Biochemist: This site on bacterial aspartate carbamoyltransferase mixes greasy side chains with histidines, threonine and charged groups. How does a small helical binder cover the former while replacing the water it strips from the latter?

The target: MRKLGTPFNALAALLLACAVTPAPAQMTQQEHVHQMSHGVMPFDVSRSVHIFRMTEQGGVQRVIARDAGAGEQIALIQQHLAHEAERFQNGDYSDPAKLHGPAMPGIRELQEGASRIRVSYTALPDGAEITFETTDIHLLTAVHRWFGAQLSEHGADAKAE

The starting binder, 63 residues: MSELLEEMYEEYLRLRRRGASRKELLEVIREYLEDYLDIDDDALEKVVEYVLAIFEERARRRR

Co-folded model of the target and the binder:
Amino acid sequence: MRKLGTPFNALAALLLACAVTPAPAQMTQQEHVHQMSHGVMPFDVSRSVHIFRMTEQGGVQRVIARDAGAGEQIALIQQHLAHEAERFQNGDYSDPAKLHGPAMPGIRELQEGASRIRVSYTALPDGAEITFETTDIHLLTAVHRWFGAQLSEHGADAKAE
Amino acid sequence: MSELLEEMYEEYLRLRRRGASRKELLEVIREYLEDYLDIDDDALEKVVEYVLAIFEERARRRR
Repeated sequence: MRKLGTPFNALAALLLACAVTPAPAQMTQQEHVHQMSHGVMPFDVSRSVHIFRMTEQGGVQRVIARDAGAGEQIALIQQHLAHEAERFQNGDYSDPAKLHGPAMPGIRELQEGASRIRVSYTALPDGAEITFETTDIHLLTAVHRWFGAQLSEHGADAKAE
Repeated sequence: MSELLEEMYEEYLRLRRRGASRKELLEVIREYLEDYLDIDDDALEKVVEYVLAIFEERARRRR
């Protein structure tokens, strides 16, 4: 029997690497990992909450700042998610693939079927959200498979609703 | 694995509520399992049928 998959670990490994040493270290792995995550997510992942809600039409990915007074953090979240929503609408899932690997559940289907998925952006007072909507049952479940894998990989920074 | 099966069961319930056909349910279960299993198509089909049967029996007992 083949061992169960590596895909569940990609985002969780990134988040765990960010939290590996809480103690102050020299110019070090923790600073290096934060810079690497900025290559994909320009805001401070540890200071945000990622919410993945599966809906009957698709799903909603919401990112909110833990501190509602952190205006710069909120602006970075909003800028990133607005840009990501436009890329997803065009079938460009390269940022998730870069973070999680090309075998991330659901990603191949979402790329191939992008013209059958509506992706929209909404700013929130403390962050932003991306809404995915489709009538295609296989793309709907691809969104859900992708969200489920992200929930497994985000650890304490993610939750389902 | 048990977390995956629970996720799949919740998806099964959502799809049943929206009127998915048996064929659609089998296809979705197959897609979930293909994320993690690399086995030949005949074996996978049997696992998919088995998983669907388990979900159907579980759903009957919940009412």

Structural biologist: Its first two helices lie against the target's stretch from Ile137 to Arg145. Every structure and binding verdict here is a prediction from a modeled interface, not a measurement.

Biochemist: Is the first step, E11Q with E27K, a predicted gain or loss?

Structural biologist: Seemingly a large loss. The binder's Glu11, in helix 1, hydrogen-bonds to the target's His144, and Glu27, in helix 2, to His138. With both carboxylates gone, no reliable complex emerges. Histidine probably favors acidic partners here, though either mutation could be responsible.

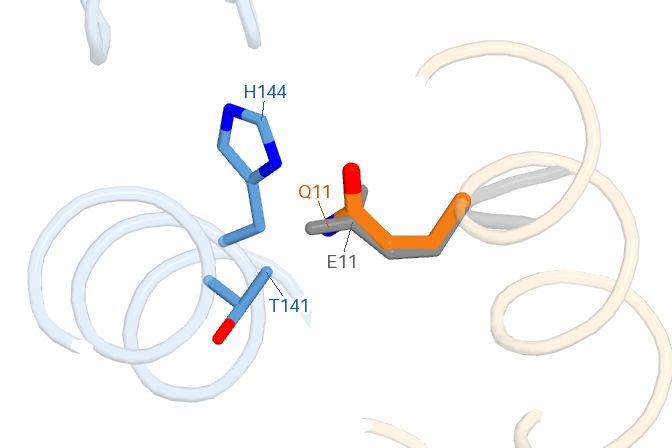
E11Q near His144 and Thr141, with the old side chain gray, the new one orange and target residues blue. Each close-up shows one of several predicted models, with close polar atoms joined by dashes; the text follows the consensus of the predictions, so the two can differ.

Biochemist: Is R17K with E31P bad news?

Structural biologist: Yes, predicted binding suffers badly. The binder's Arg17 only grazes the target's Glu56, but Glu31 hydrogen-bonds to His138. Pro31 rests on the target's Arg145 instead, and proline, lacking a backbone NH, may also distort helix 2.

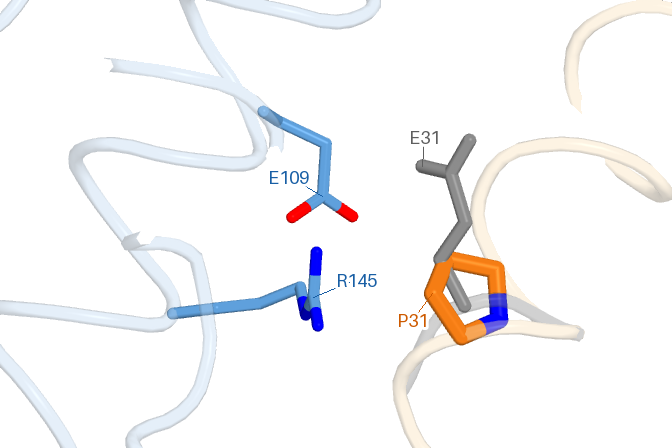
E31P with the target's Glu109 and Arg145.

Biochemist: What would you expect from E7K with E31N?

Structural biologist: Probably much weaker binding, with no settled placement. The binder's Glu7 merely skirts the target's His144 and Arg145, yet lysine there might be repelled. Asn31 is shorter than glutamate and neutral, so it may miss His138.

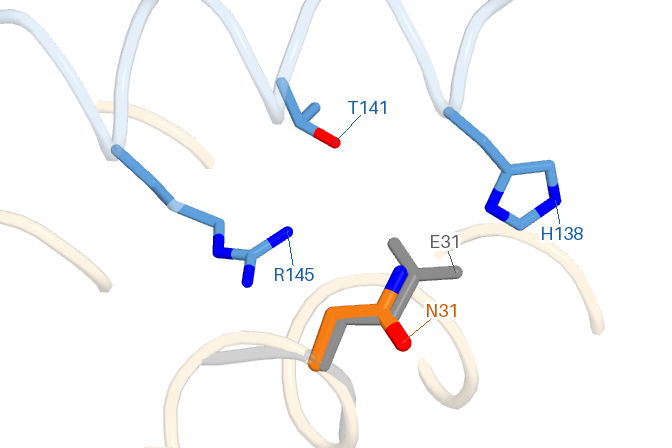
E31N with the target's His138, Thr141 and Arg145.

Biochemist: How would R18E with D35V change the interaction?

Structural biologist: It is predicted to weaken it sharply, leaving the docking uncertain. The binder's Arg18 hydrogen-bonds to the backbone of the target's Glu56 and lies on Leu140, while Asp35 forms a salt bridge with Arg145. Glutamate cannot donate that hydrogen bond, and valine cannot pair with a charge.

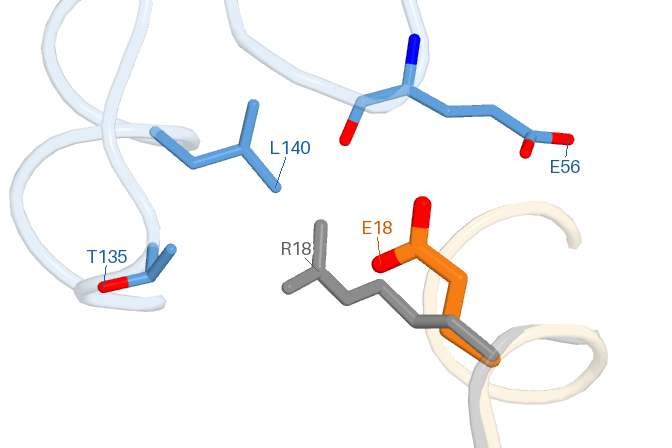
R18E with the target's Glu56, Thr135 and Leu140.

Biochemist: If the current lead acquires R14Y and L37M, which way does binding move?

Structural biologist: Downward, most likely. Arg14 in helix 1 hardly reaches the target, whereas Tyr14 meets Leu140 and hydrogen-bonds to the Glu56 backbone. Met37, in a binder loop, newly contacts the target's Leu15 and Cys18. These added contacts don't explain the decline.

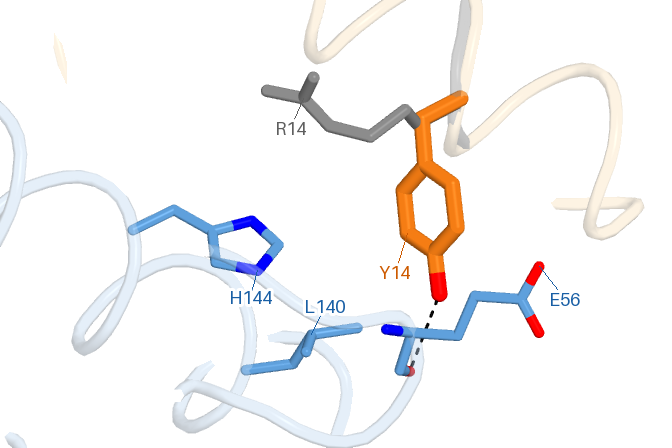
R14Y with the target's Glu56, Leu140 and His144.

Biochemist: E7Y with E11Q: gain or loss?

Structural biologist: A heavy predicted loss, without a trustworthy complex. The binder's peripheral Glu7 becomes bulky, and Glu11 again loses its charge beside the target's His144. The recurrence makes Gln11 suspect, without isolating it.

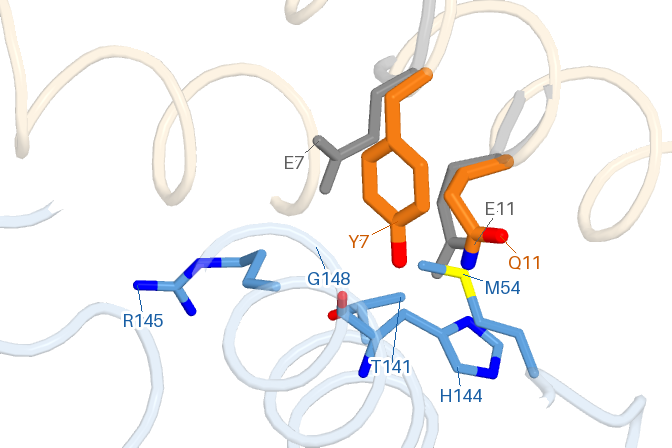
E7Y and E11Q with the target's Met54, His144 and Arg145.

Biochemist: Does E7R with L15T hurt?

Structural biologist: Yes, severely in the model, which finds no convincing fit. The binder's Leu15, in helix 1, nestles against the target's Ile137 and Thr141. Threonine is shorter, more polar and a poorer helix former, so it probably leaves that patch uncovered. Arg7 also brings positive charge near the target's Arg145.

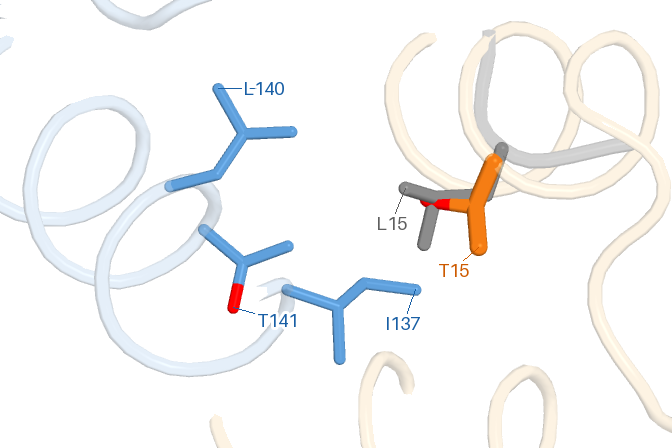
L15T with the target's Ile137, Leu140 and Thr141.

Biochemist: What should R14M with L15K do?

Structural biologist: Probably weaken binding greatly; the binder's position becomes unclear. Met14 replaces a marginal contact, but Lys15 would put a charge where leucine covers the target's Ile137. Stripping water from that charge is the likelier cost.

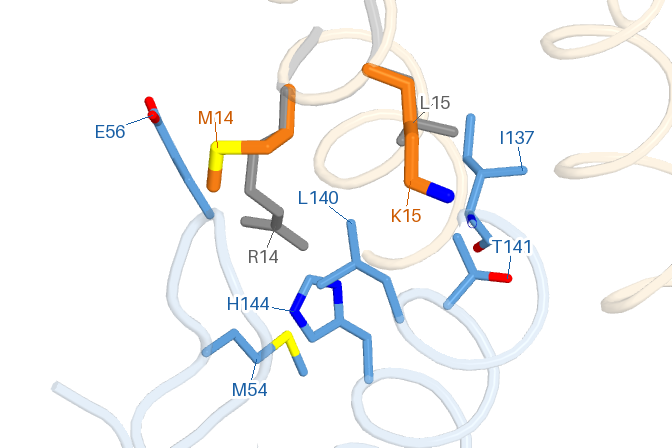
L15K and R14M with the target's Glu56, Ile137, Leu140 and Thr141.

Biochemist: How would E31S with Y32Q affect things?

Structural biologist: Modeled binding falls steeply, and no dependable arrangement remains. On helix 2, serine is probably too short for the target's His138, and glutamine lacks the flat ring that Tyr32 lays against the target's Arg145.

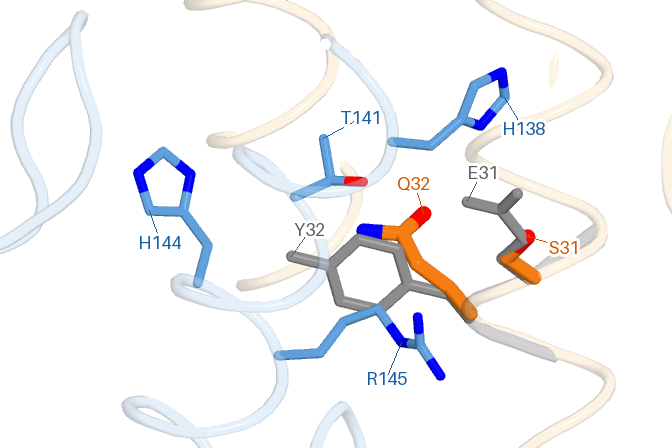
E31S and Y32Q with the target's His138 and Arg145.

Biochemist: Suppose the current lead takes E24V and E31Y. Up or down?

Structural biologist: Far down, most likely. The binder's Val24 still touches the target's Ile137, and Tyr31 lies against His138 and Arg145. But position 31 loses its hydrogen bond, and the binder's Arg18 leaves Leu140. Covering the histidine seems no substitute for pairing with it.

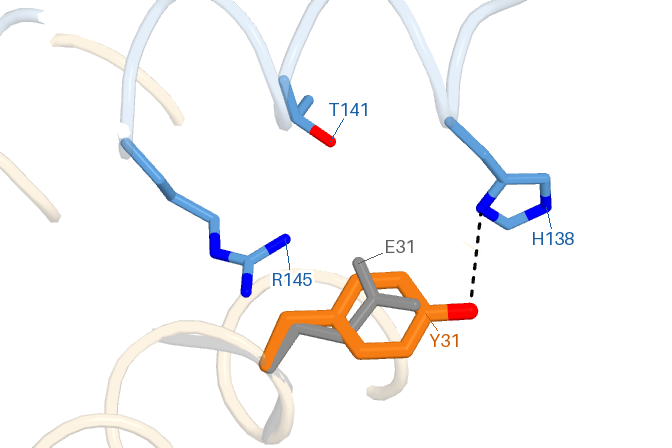
E31Y with the target's His138, Thr141 and Arg145.

Biochemist: Is V28Y with Y36K a gain or a loss?

Structural biologist: Seemingly a major loss, with the complex unresolved. The binder's compact Val28 sits on the target's Thr141, where tyrosine may not fit. Tyr36 only brushes the target's Pro105, though lysine there could also be unwelcome near Arg145.

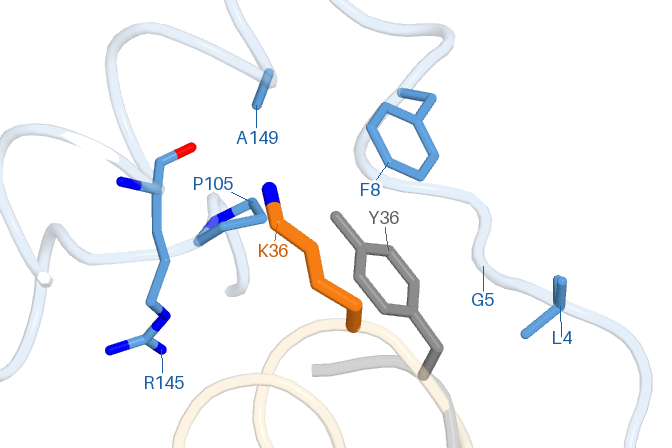
Y36K with the target's Phe8, Pro105 and Arg145.

Biochemist: Is R14F with R18N bad news?

Structural biologist: No, good news: predicted binding rises, and this becomes the current lead. Where Arg14 makes glancing contact, Phe14 settles against the target's Glu56, Leu140 and His144. Asn18 gives up arginine's hydrogen bond and Leu140 contact. The binder shifts, and its Tyr50 hydrogen-bonds to the target's Asn9. I suspect the ring helps by burying nonpolar surface, but the earlier variant with tyrosine there fares worse, so aromaticity alone guarantees nothing.

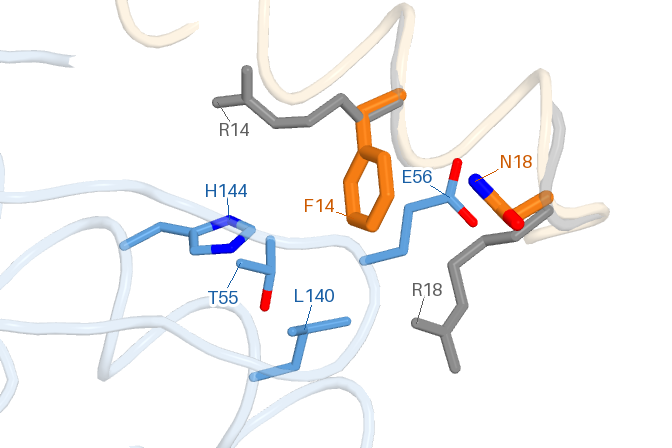
R14F and R18N with the target's Glu56, Leu140 and His144.

Biochemist: What do you expect from N18R with V51A?

Structural biologist: Probably stronger binding, so this is now the current lead, keeping Phe14. Arg18 regains the target's Glu56 backbone and Leu140, which asparagine seems too short to reach. Ala51, in helix 3, grazes the target's Leu11, where valine has no lasting contact. The binder shifts again: its Leu5 meets the target's Leu15, its Ile54 meets Phe8, and its Glu31 backbone hydrogen-bonds to Arg145, while the Tyr50 hydrogen bond goes. Either mutation may contribute.

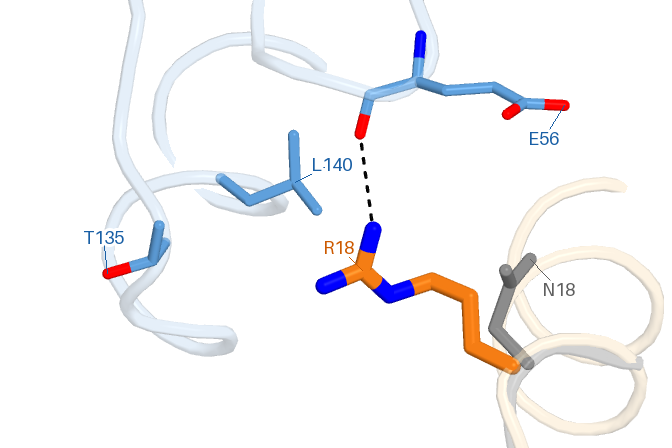
N18R with the target's Glu56, Thr135 and Leu140.

Biochemist: How would E6R with L13K change the interaction?

Structural biologist: It likely wouldn't, so the current lead stays. Arg6 loses Glu6's contact with the target's Phe8, but the binder's Tyr9 moves onto that ring, perhaps compensating. Position 13 stays clear of the target with either side chain.

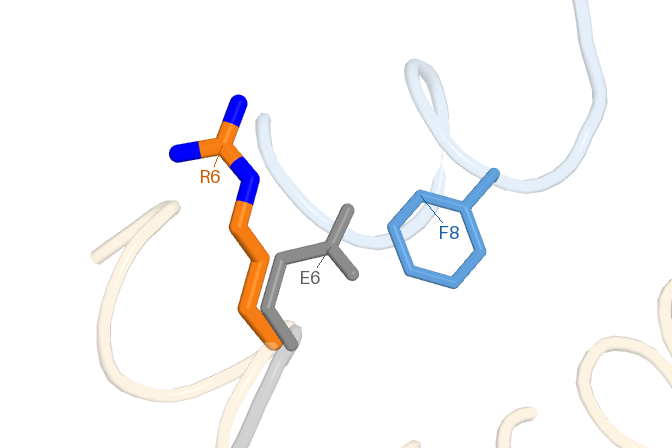
E6R with the target's Phe8.

Biochemist: With L15M and D38N added, where does binding go?

Structural biologist: Downward, most likely. The binder's Met15 keeps the target's Ile137 and Thr141 and adds Leu140, while Asn38, in a loop, leans more closely on Val20. The binder's Glu31 loses its backbone hydrogen bond to Arg145, but also escapes the like charge of Glu109. Methionine's flexibility may cost something; the contacts give no clear answer.

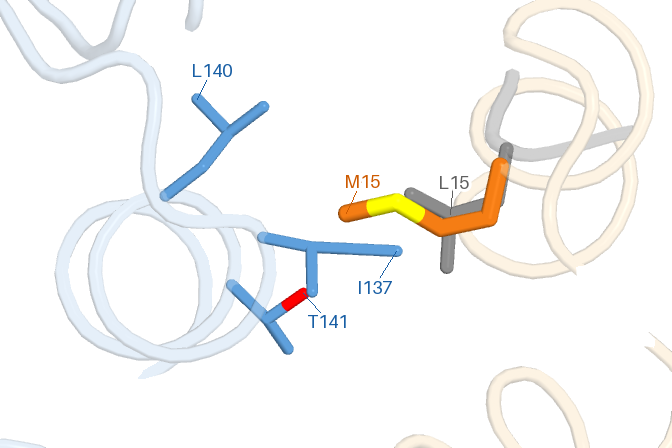
L15M with the target's Ile137, Leu140 and Thr141.

Biochemist: E11H with D38W: gain or loss?

Structural biologist: Seemingly neither, and neither mutation is kept. The binder's His11 retains the hydrogen bond to the target's His144, adds one to Thr141 and touches Leu140, while Trp38 rests on Val20. However, the binder's Phe14 trades Leu140 for Met54, and its Leu15 leaves Thr141. The changes may cancel, but position 11 apparently can do without a carboxylate in this setting.

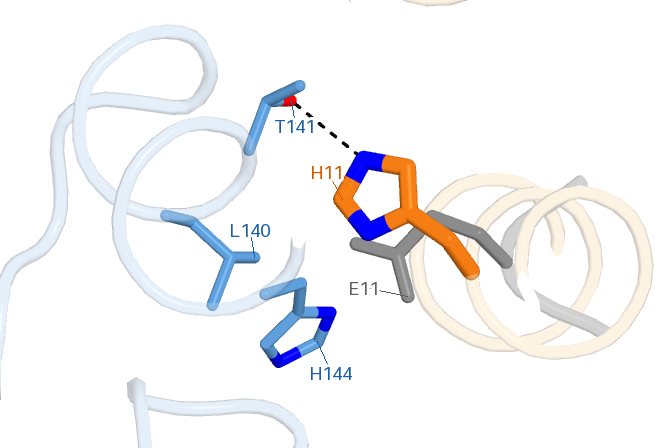
E11H with the target's Leu140, Thr141 and His144.

Biochemist: Does E6R with G19K do harm?

Structural biologist: No, the prediction is neutral, and the current lead stands. Again the binder's Tyr9 reaches the target's Phe8 as Arg6 lets go. Loop position 19 makes no sustained contact as glycine or lysine.

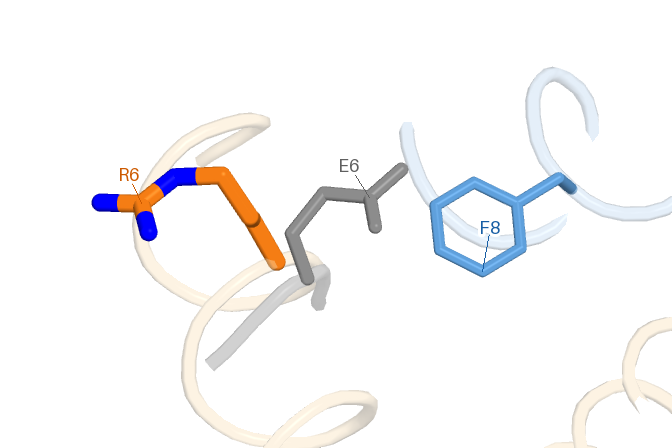
E6R beside the target's Phe8.

Biochemist: Which design is best overall?

Structural biologist: The one carrying R14F and V51A, with Arg18 restored. It is predicted to bind better than the start, with a confidently modeled interface.

Its sequence: MSELLEEMYEEYLFLRRRGASRKELLEVIREYLEDYLDIDDDALEKVVEYALAIFEERARRRR

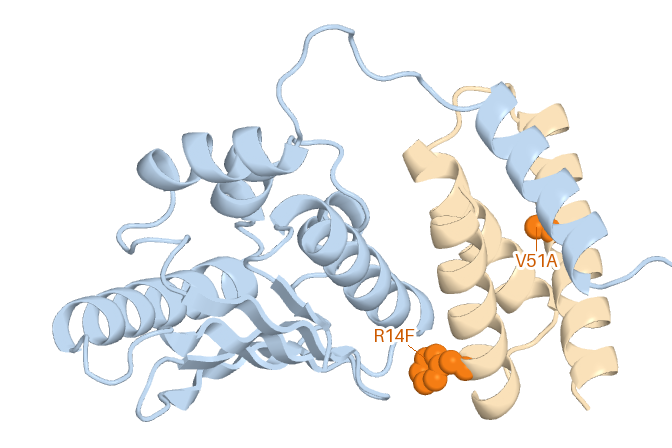
The final complex, target pale blue and binder pale orange, with side chains that differ from the start as orange spheres.

Biochemist: So what does this target want from a binder?

Structural biologist: The predictions favor a nonpolar center ringed by matched polar groups. On the binder, that means Phe14 over the target's Leu140 and His144, Leu15 on Ile137, and a compact Val28 on Thr141. Around them, Glu27 and Glu31 pair with His138, glutamate or histidine at 11 with His144, Arg18 with the Glu56 backbone, and Asp35 and Tyr32 with Arg145. The binder's Leu5, Tyr50 and Ile54 add hydrophobic cover for the target's N-terminal helix.

They disfavor polar or charged residues at binder position 15, bulk at 28, glutamine at 11, and removing the acids facing His138 and Arg145, while positions 6, 13 and 19 appear tolerant. Since the mutations come in pairs, each of these preferences is an inference.